The target is reactive intermediate/imine deaminase.

Target sequence: MPSAAGPPLSTSRWIGDQLHTSGIVAMTPGRDLSSDVNVQIQTIFDQLAGLLSSNDLSTSSVGSVSVYLASMEYFDALNTAYREFFGPPYPVRTTISCGLFPGVLVEMSIIATGRNEQRGEILP

Starting minibinder: DDDTYARALAYARAEAREQGLTGYEPGVVRIVRDDDDDDDDYFYIGFRDRDDDDDIWQIYGMVRIRR

This is the structural model for those sequences.
Amino acid sequence: MPSAAGPPLSTSRWIGDQLHTSGIVAMTPGRDLSSDVNVQIQTIFDQLAGLLSSNDLSTSSVGSVSVYLASMEYFDALNTAYREFFGPPYPVRTTISCGLFPGVLVEMSIIATGRNEQRGEILP
Amino acid sequence: DDDTYARALAYARAEAREQGLTGYEPGVVRIVRDDDDDDDDYFYIGFRDRDDDDDIWQIYGMVRIRR
Repeated sequence: MPSAAGPPLSTSRWIGDQLHTSGIVAMTPGRDLSSDVNVQIQTIFDQLAGLLSSNDLSTSSVGSVSVYLASMEYFDALNTAYREFFGPPYPVRTTISCGLFPGVLVEMSIIATGRNEQRGEILP
Repeated sequence: DDDTYARALAYARAEAREQGLTGYEPGVVRIVRDDDDDDDDYFYIGFRDRDDDDDIWQIYGMVRIRR
């Protein structure tokens, strides 16, 4: 058993046929954490798209989204990018404002429904 | 300052070694703030499981680096 002292969380985890994620923030090493909320939102959506793709899922697989904003002033910017990323029919959603790590303006977590690759299903 | 980025990353790598985080890749991101501190840069340190093929990083902590 590793004695790693990393954060006590999984980035994502399958629970039955649902993929759950931890909160995703716009942390992309090699780039600045932008003070522009539009850049942070797009960064999170790029990361989410990558996660979904690596699990053979798409945005249409996402049934639930939790959004945490540093301020409700970012609500319209969120909705603009959100409409482009998901498209209808939209996931269910909760959006609140709350304290986030300094400089983090947006955090999101999702639940997607799909096929758990660990189930080992082989198609002819 | 590019020099502060390299020092923050060196710090993150040293922290990973000290804490025994052998399965994780360290990384840093500079925090851009509205009222800049002319003397210091601030970075989040994050870790990613080396075996993951996604680009999602978990924030571990923050460091201040003198320019």

All structures and binding effects described here are inferred by computation, not observed in experiments.

The first candidate makes R30E, V32I and D53N in the starting binder and is predicted to weaken binding greatly. Binder R30 originally forms a salt bridge with target D32, binder V32 rests against that same aspartate, and binder D53 only grazes target S54. The mutant has no reliable modelled placement. Glutamate facing aspartate suggests charge repulsion, although the three mutations cannot be judged separately.

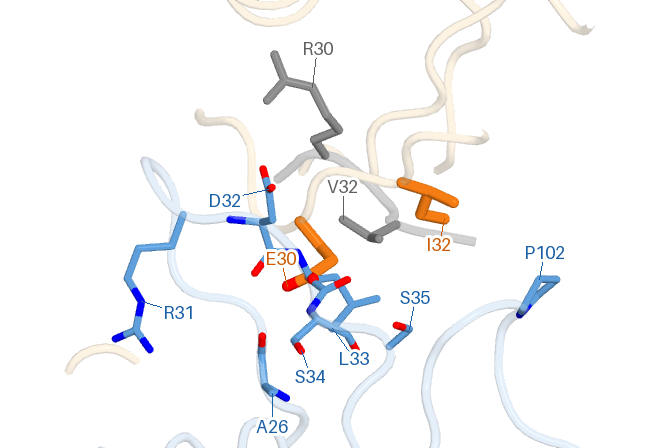
R30E and V32I overlaid on the earlier pose near target D32 and L33, with old side chains gray, new ones orange and target residues blue. The close-ups each come from a single predicted structure, whose polar contacts are dashed; the text goes by what most predictions agree on, which may be fewer bonds.

With Y24V, Y44F and Q58T, predicted binding is sharply reduced. Binder Y24 has no stable contact, but Y44 lies against target L33, F101 and P102 and hydrogen-bonds to the P102 backbone, while binder Q58 hydrogen-bonds to target T11. Removing a hydroxyl and shortening the glutamine could cost both bonds, though the new complex is too uncertain to confirm this.

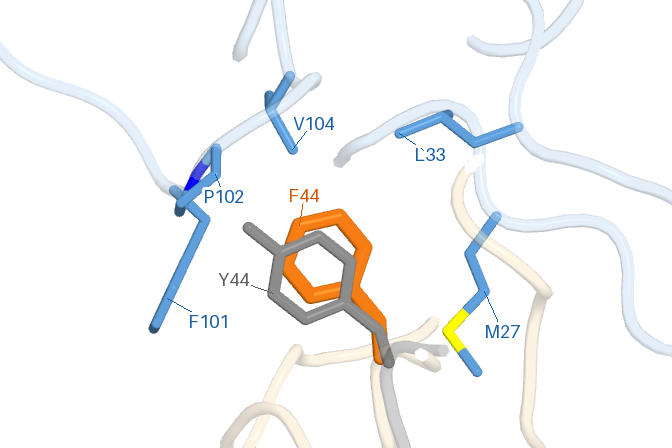
Y44F beside target L33, F101 and P102.

The combination V32D, D34Q and Q58E is predicted to be very harmful, and no convincing complex emerges. Binder D34 hardly reaches target S35, so the other mutations offer likelier explanations. V32D puts a negative charge beside target D32, and Q58E puts one where neutral glutamine meets target L9 and T11.

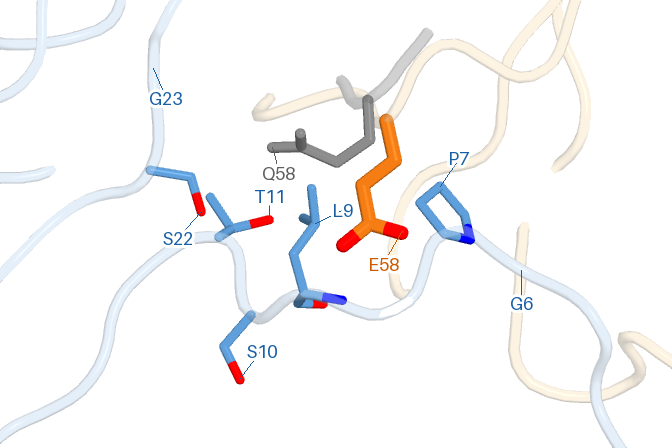
Q58E overlaid on the earlier pose near target L9 and T11.

Pairing V28P with W57F is predicted to weaken binding substantially. Binder V28 sits in the first strand, lightly touching target M27, P29 and G30, and binder W57 leans on target M27 and P29 from a loop. The new contacts are unresolved. Proline may distort the strand, and phenylalanine offers less surface than tryptophan, but either effect is conjecture.

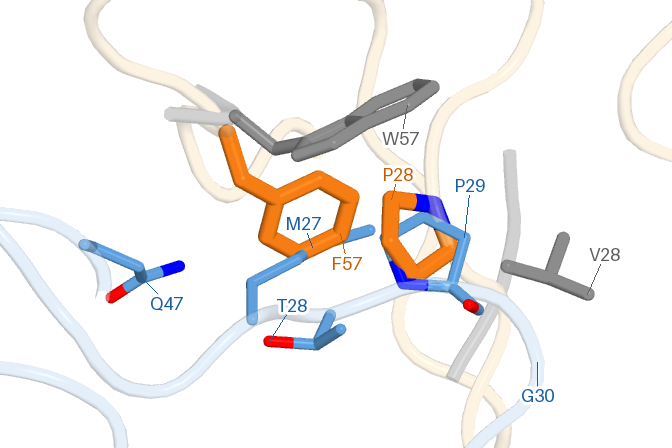
W57F and V28P overlaid on the earlier pose near target M27, P29 and G30.

V29L and I31V leave predicted binding essentially unchanged. Binder V29 contacts target M27, and the longer leucine also reaches target R31, D32 and L33. Binder position 31 stays marginal. Elsewhere, binder R30 gains a backbone hydrogen bond to target R31, while binder Y44 loses target L33. Broader contact need not mean a better design, and neither mutation is kept.

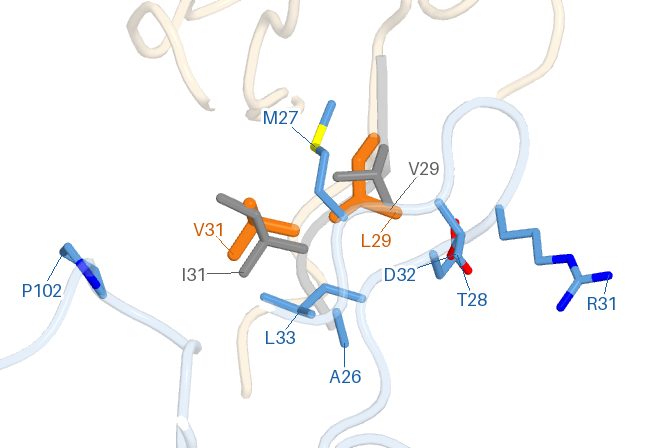
V29L and I31V with target M27, L33 and P102.

The next candidate, V28M with W57V, is predicted to be strongly harmful. Valine probably cannot cover target M27 and P29 as the tryptophan ring does, and methionine lengthens a side chain beside the same target loop. Without a dependable bound structure, the two effects cannot be told apart.

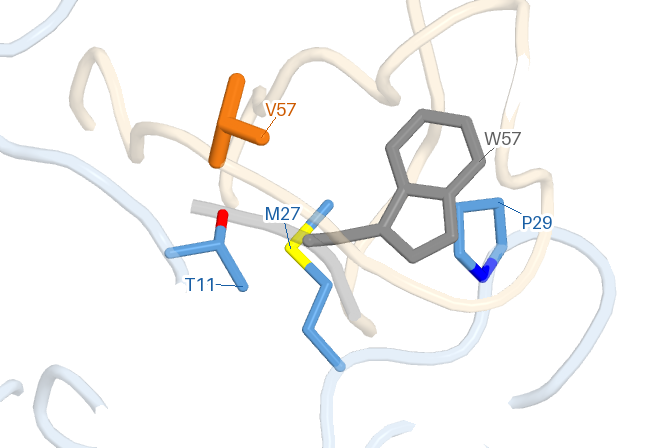
W57V overlaid on the earlier pose near target M27 and P29.

Introducing D55E, I59L and Y60W reduces predicted binding. Binder D55 hydrogen-bonds to target Q47 through its backbone, binder I59 fits against target V25 and F101, and binder Y60 has no persistent partner. Leucine's different branching or tryptophan's bulk might unsettle the third strand, but the mutant's placement is uncertain. The starting sequence remains the best design so far.

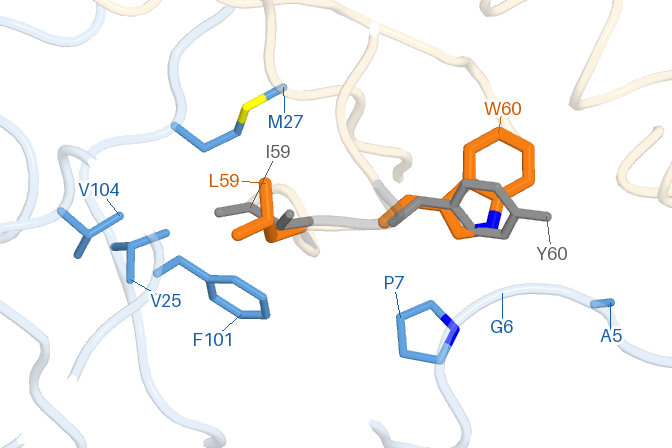
I59L and Y60W near target P7, V25 and F101.

Together, V32P and W57F are predicted to strengthen binding. Binder V32 touches target D32 and shares a backbone hydrogen bond with target L33, whereas proline nestles against target L33 and S35, perhaps also stiffening its own loop. Binder F57 preserves the contacts with target M27 and P29. Binder Y44 and I59 gain target M27, though they lose target L33 and V25, respectively.

Both mutations enter the best design so far. Since W57F is tolerated here, V28P becomes the likelier cause of the earlier loss.

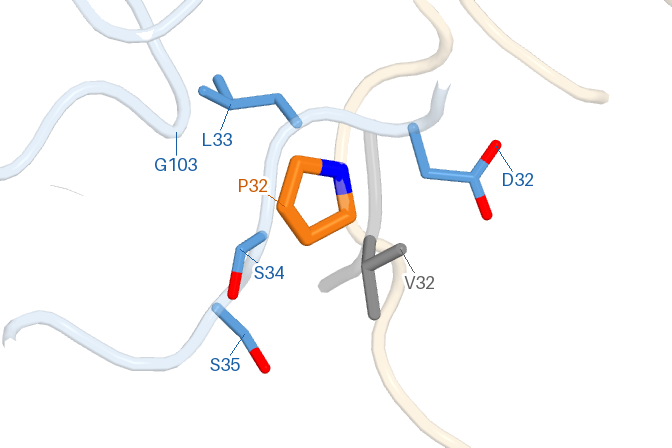
V32P beside target D32, L33 and S35.

On this new background, V28Y and V29F greatly reduce predicted binding. Binder V28 now shares a backbone hydrogen bond with target G30, and binder V29 sits against target M27 and L33. The candidate finds no clear binding position, possibly because aromatic rings crowd a strand that runs so close to the target.

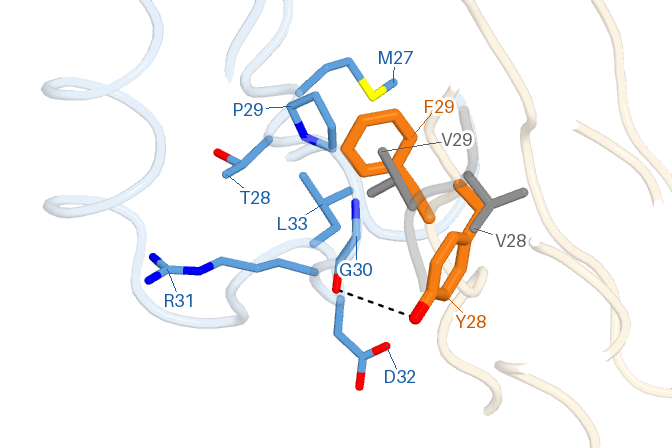
V29F and V28Y near target M27, G30 and L33.

Y5T, R30H and Y60T are predicted to be very harmful as a set. In the best design so far, Y5 on the binder's helix touches target G30, R31 and D32 and hydrogen-bonds to the latter two, while binder Y60 touches target A5. Threonines may be too short for these contacts, and a mostly neutral histidine is unlikely to preserve the salt bridge to target D32. No trustworthy new pose is available to check this.

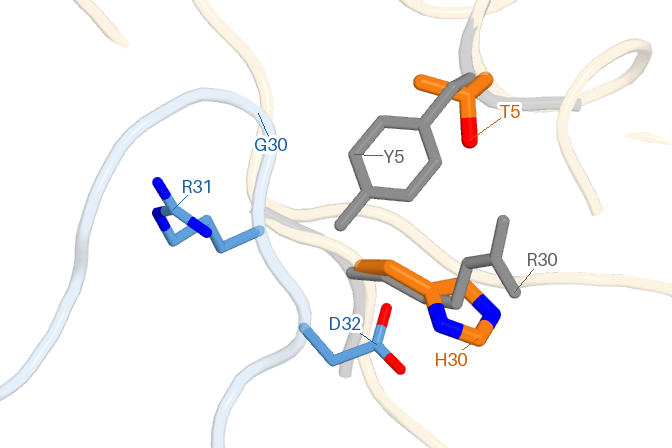
R30H and Y5T with target G30, R31 and D32.

Predicted binding is improved by V29L with Q58H. Leucine again extends to target R31 and D32 while retaining target M27 and L33. Histidine keeps glutamine's contact with target L9 and its hydrogen bond to target T11, and adds packing against that threonine, as suits a flat, polar ring. Both mutations are carried forward. The earlier neutral result with V29L hints that histidine contributes, but the background and accompanying mutation differ.

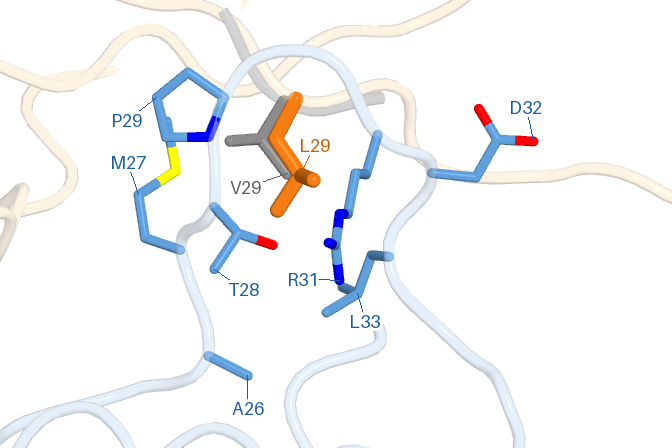
V29L among target M27, R31, D32 and L33.

A candidate bearing Y5M, P26V and D39P is predicted to be helpful. At this stage, binder Y5 touches target G30 and hydrogen-bonds to its backbone. Flexible methionine gives up that bond but lies along target G30 and R31. Binder positions 26 and 39 make no lasting target contact before or after, so any contribution from them presumably comes through the binder's own shape. All three mutations are kept.

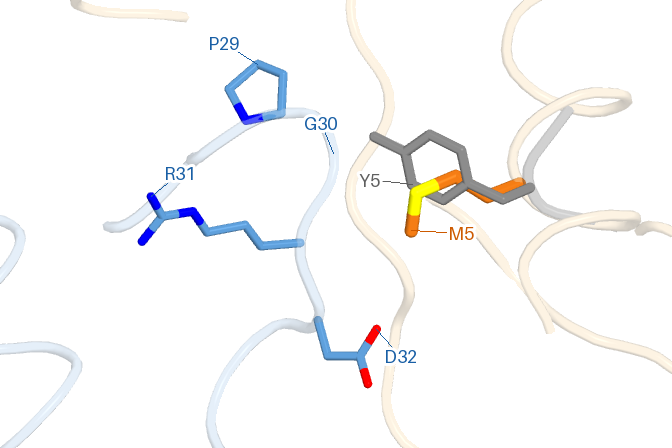
Y5M beside target G30 and R31.

Y44I plus Y60F is predicted to weaken binding markedly. Binder Y44 lies against target F101 and P102 and hydrogen-bonds to the P102 backbone, whereas isoleucine only skims target M27, P102 and V104. Binder Y60 spans target A4, G6, P7 and P8, of which phenylalanine retains just P7. Both sites lose contact, so either could account for the decline.

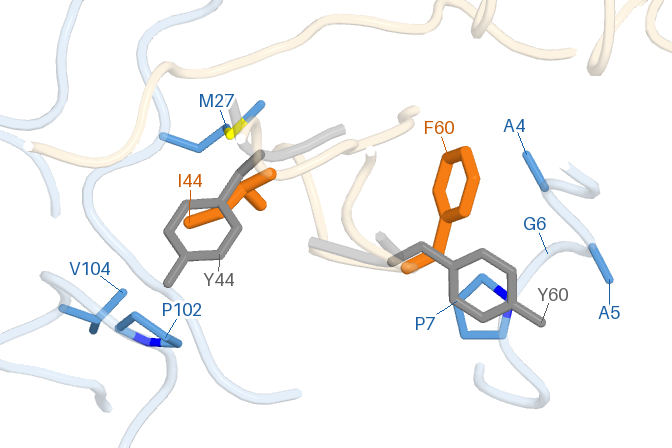
Y44I and Y60F with target P7, M27 and P102.

When Y44I is instead paired with F57I, predicted binding is again far below that of the best design so far. The mutations remove the rings facing target F101 and P102 at one site and target M27 and P29 at the other, leaving no well-defined complex. The two results with Y44I suggest a need for a ring at binder position 44, though neither isolates it.

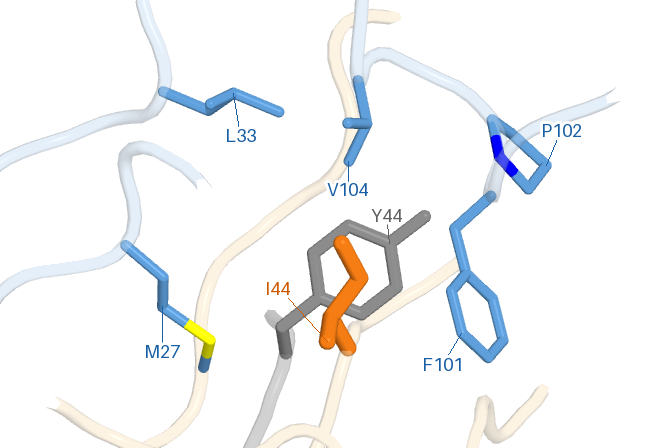
Y44I near target M27, F101 and P102.

The mutations L29V, G46V and F47L are predicted to strengthen binding. Back at valine, binder position 29 keeps only target M27 and L33. In the second strand, binder G46 scarcely reaches target M27, and valine supplies a hydrophobic side chain against it, plausibly filling a gap. Binder L47 maintains phenylalanine's contact with target P7. Meanwhile, binder D53 gains packing and a hydrogen bond with target S54, and binder F57 loses target M27. This candidate becomes the best design so far.

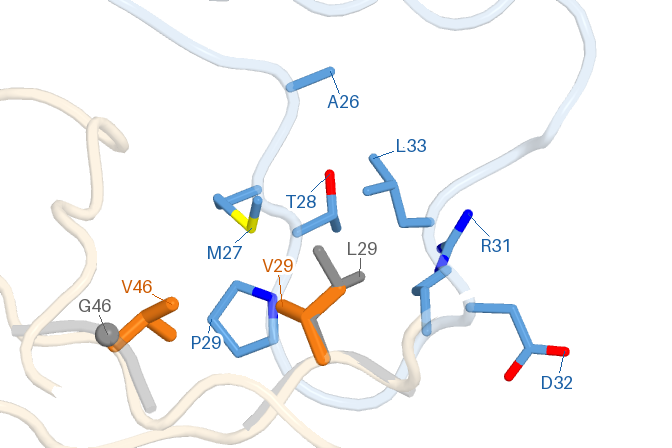
L29V and G46V beside target M27 and L33.

With M5E, V29L and V46W, predicted binding drops steeply, and the binder cannot be placed with confidence. Tryptophan may be too large for the space valine occupies beside target M27. Glutamate replaces the methionine lying on target G30 and R31, bringing negative charge near target D32. V29L has been tolerated before, though it could add to crowding here.

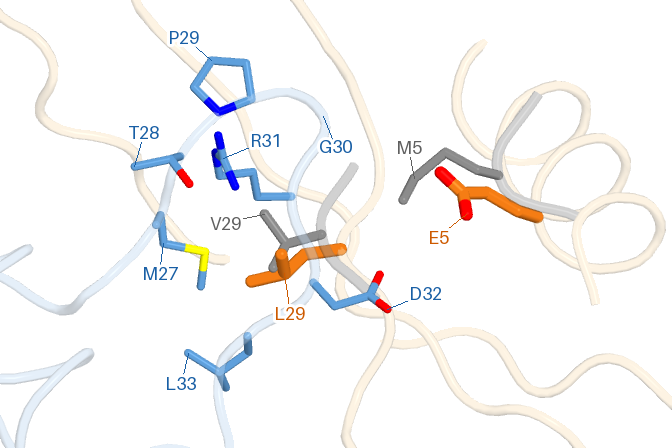
V29L and M5E near target M27, G30, R31 and D32.

Y24F, Y44F and F57Y are predicted to be harmless but bring no clear gain, and they are not kept. Binder position 24 retains target G6 and loses P7, and binder Y57 rests on target P29 as phenylalanine does. Binder F44 loses the hydrogen bond but keeps target M27, F101 and P102 and adds V104. The ring therefore seems more important than its hydroxyl, which shifts suspicion for the earlier loss involving Y44F toward Q58T or Y24V.

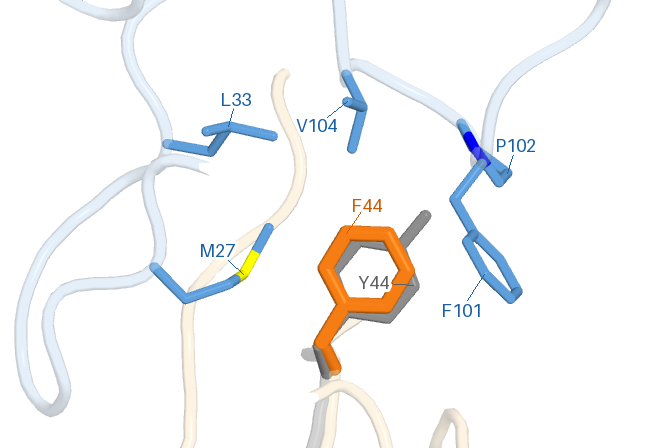
Y44F among target M27, F101, P102 and V104.

The best design overall carries Y5M, P26V, V32P, D39P, G46V, F47L, W57F and Q58H. Its interface is modelled with confidence, and its predicted binding is much improved over the start.

Final sequence: DDDTMARALAYARAEAREQGLTGYEVGVVRIPRDDDDDPDDYFYIVLRDRDDDDDIFHIYGMVRIRR

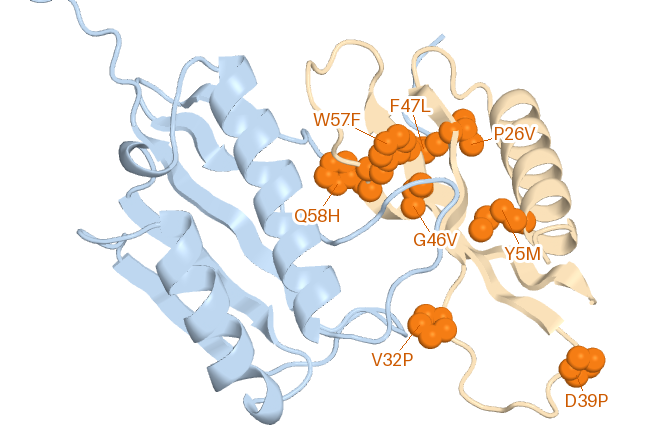
The whole final complex, with the target pale blue, the binder pale orange and side chains that differ from the start as orange spheres.

The predictions favor a binder that follows the target loop from M27 to L33 closely. Binder V28 and R30 hydrogen-bond to that loop's backbone, and the arginine forms a salt bridge with target D32. Target M27 gathers a hydrophobic cluster of binder V29, Y44, V46 and I59. Within it, valine or leucine suits position 29, valine suits 46, and an aromatic ring at 44 reaches target F101 and P102.

Around this center, the favored binder has methionine at 5 along target G30 and R31, proline at 32 against target L33 and S35, and an aromatic ring at 57 on target P29. Binder H58 both packs against and hydrogen-bonds to target T11. Binder I56, never varied, meets target T11, I24 and L51, while binder Y24, L47 and Y60 surround target P7.

The predictions disfavor acidic residues at binder positions 5, 30, 32 and 58, proline or bulky residues at 28, large rings at 29 and 46, and branched aliphatic replacements for the rings at 44 and 57. Because every candidate combines mutations, each of these preferences remains an inference.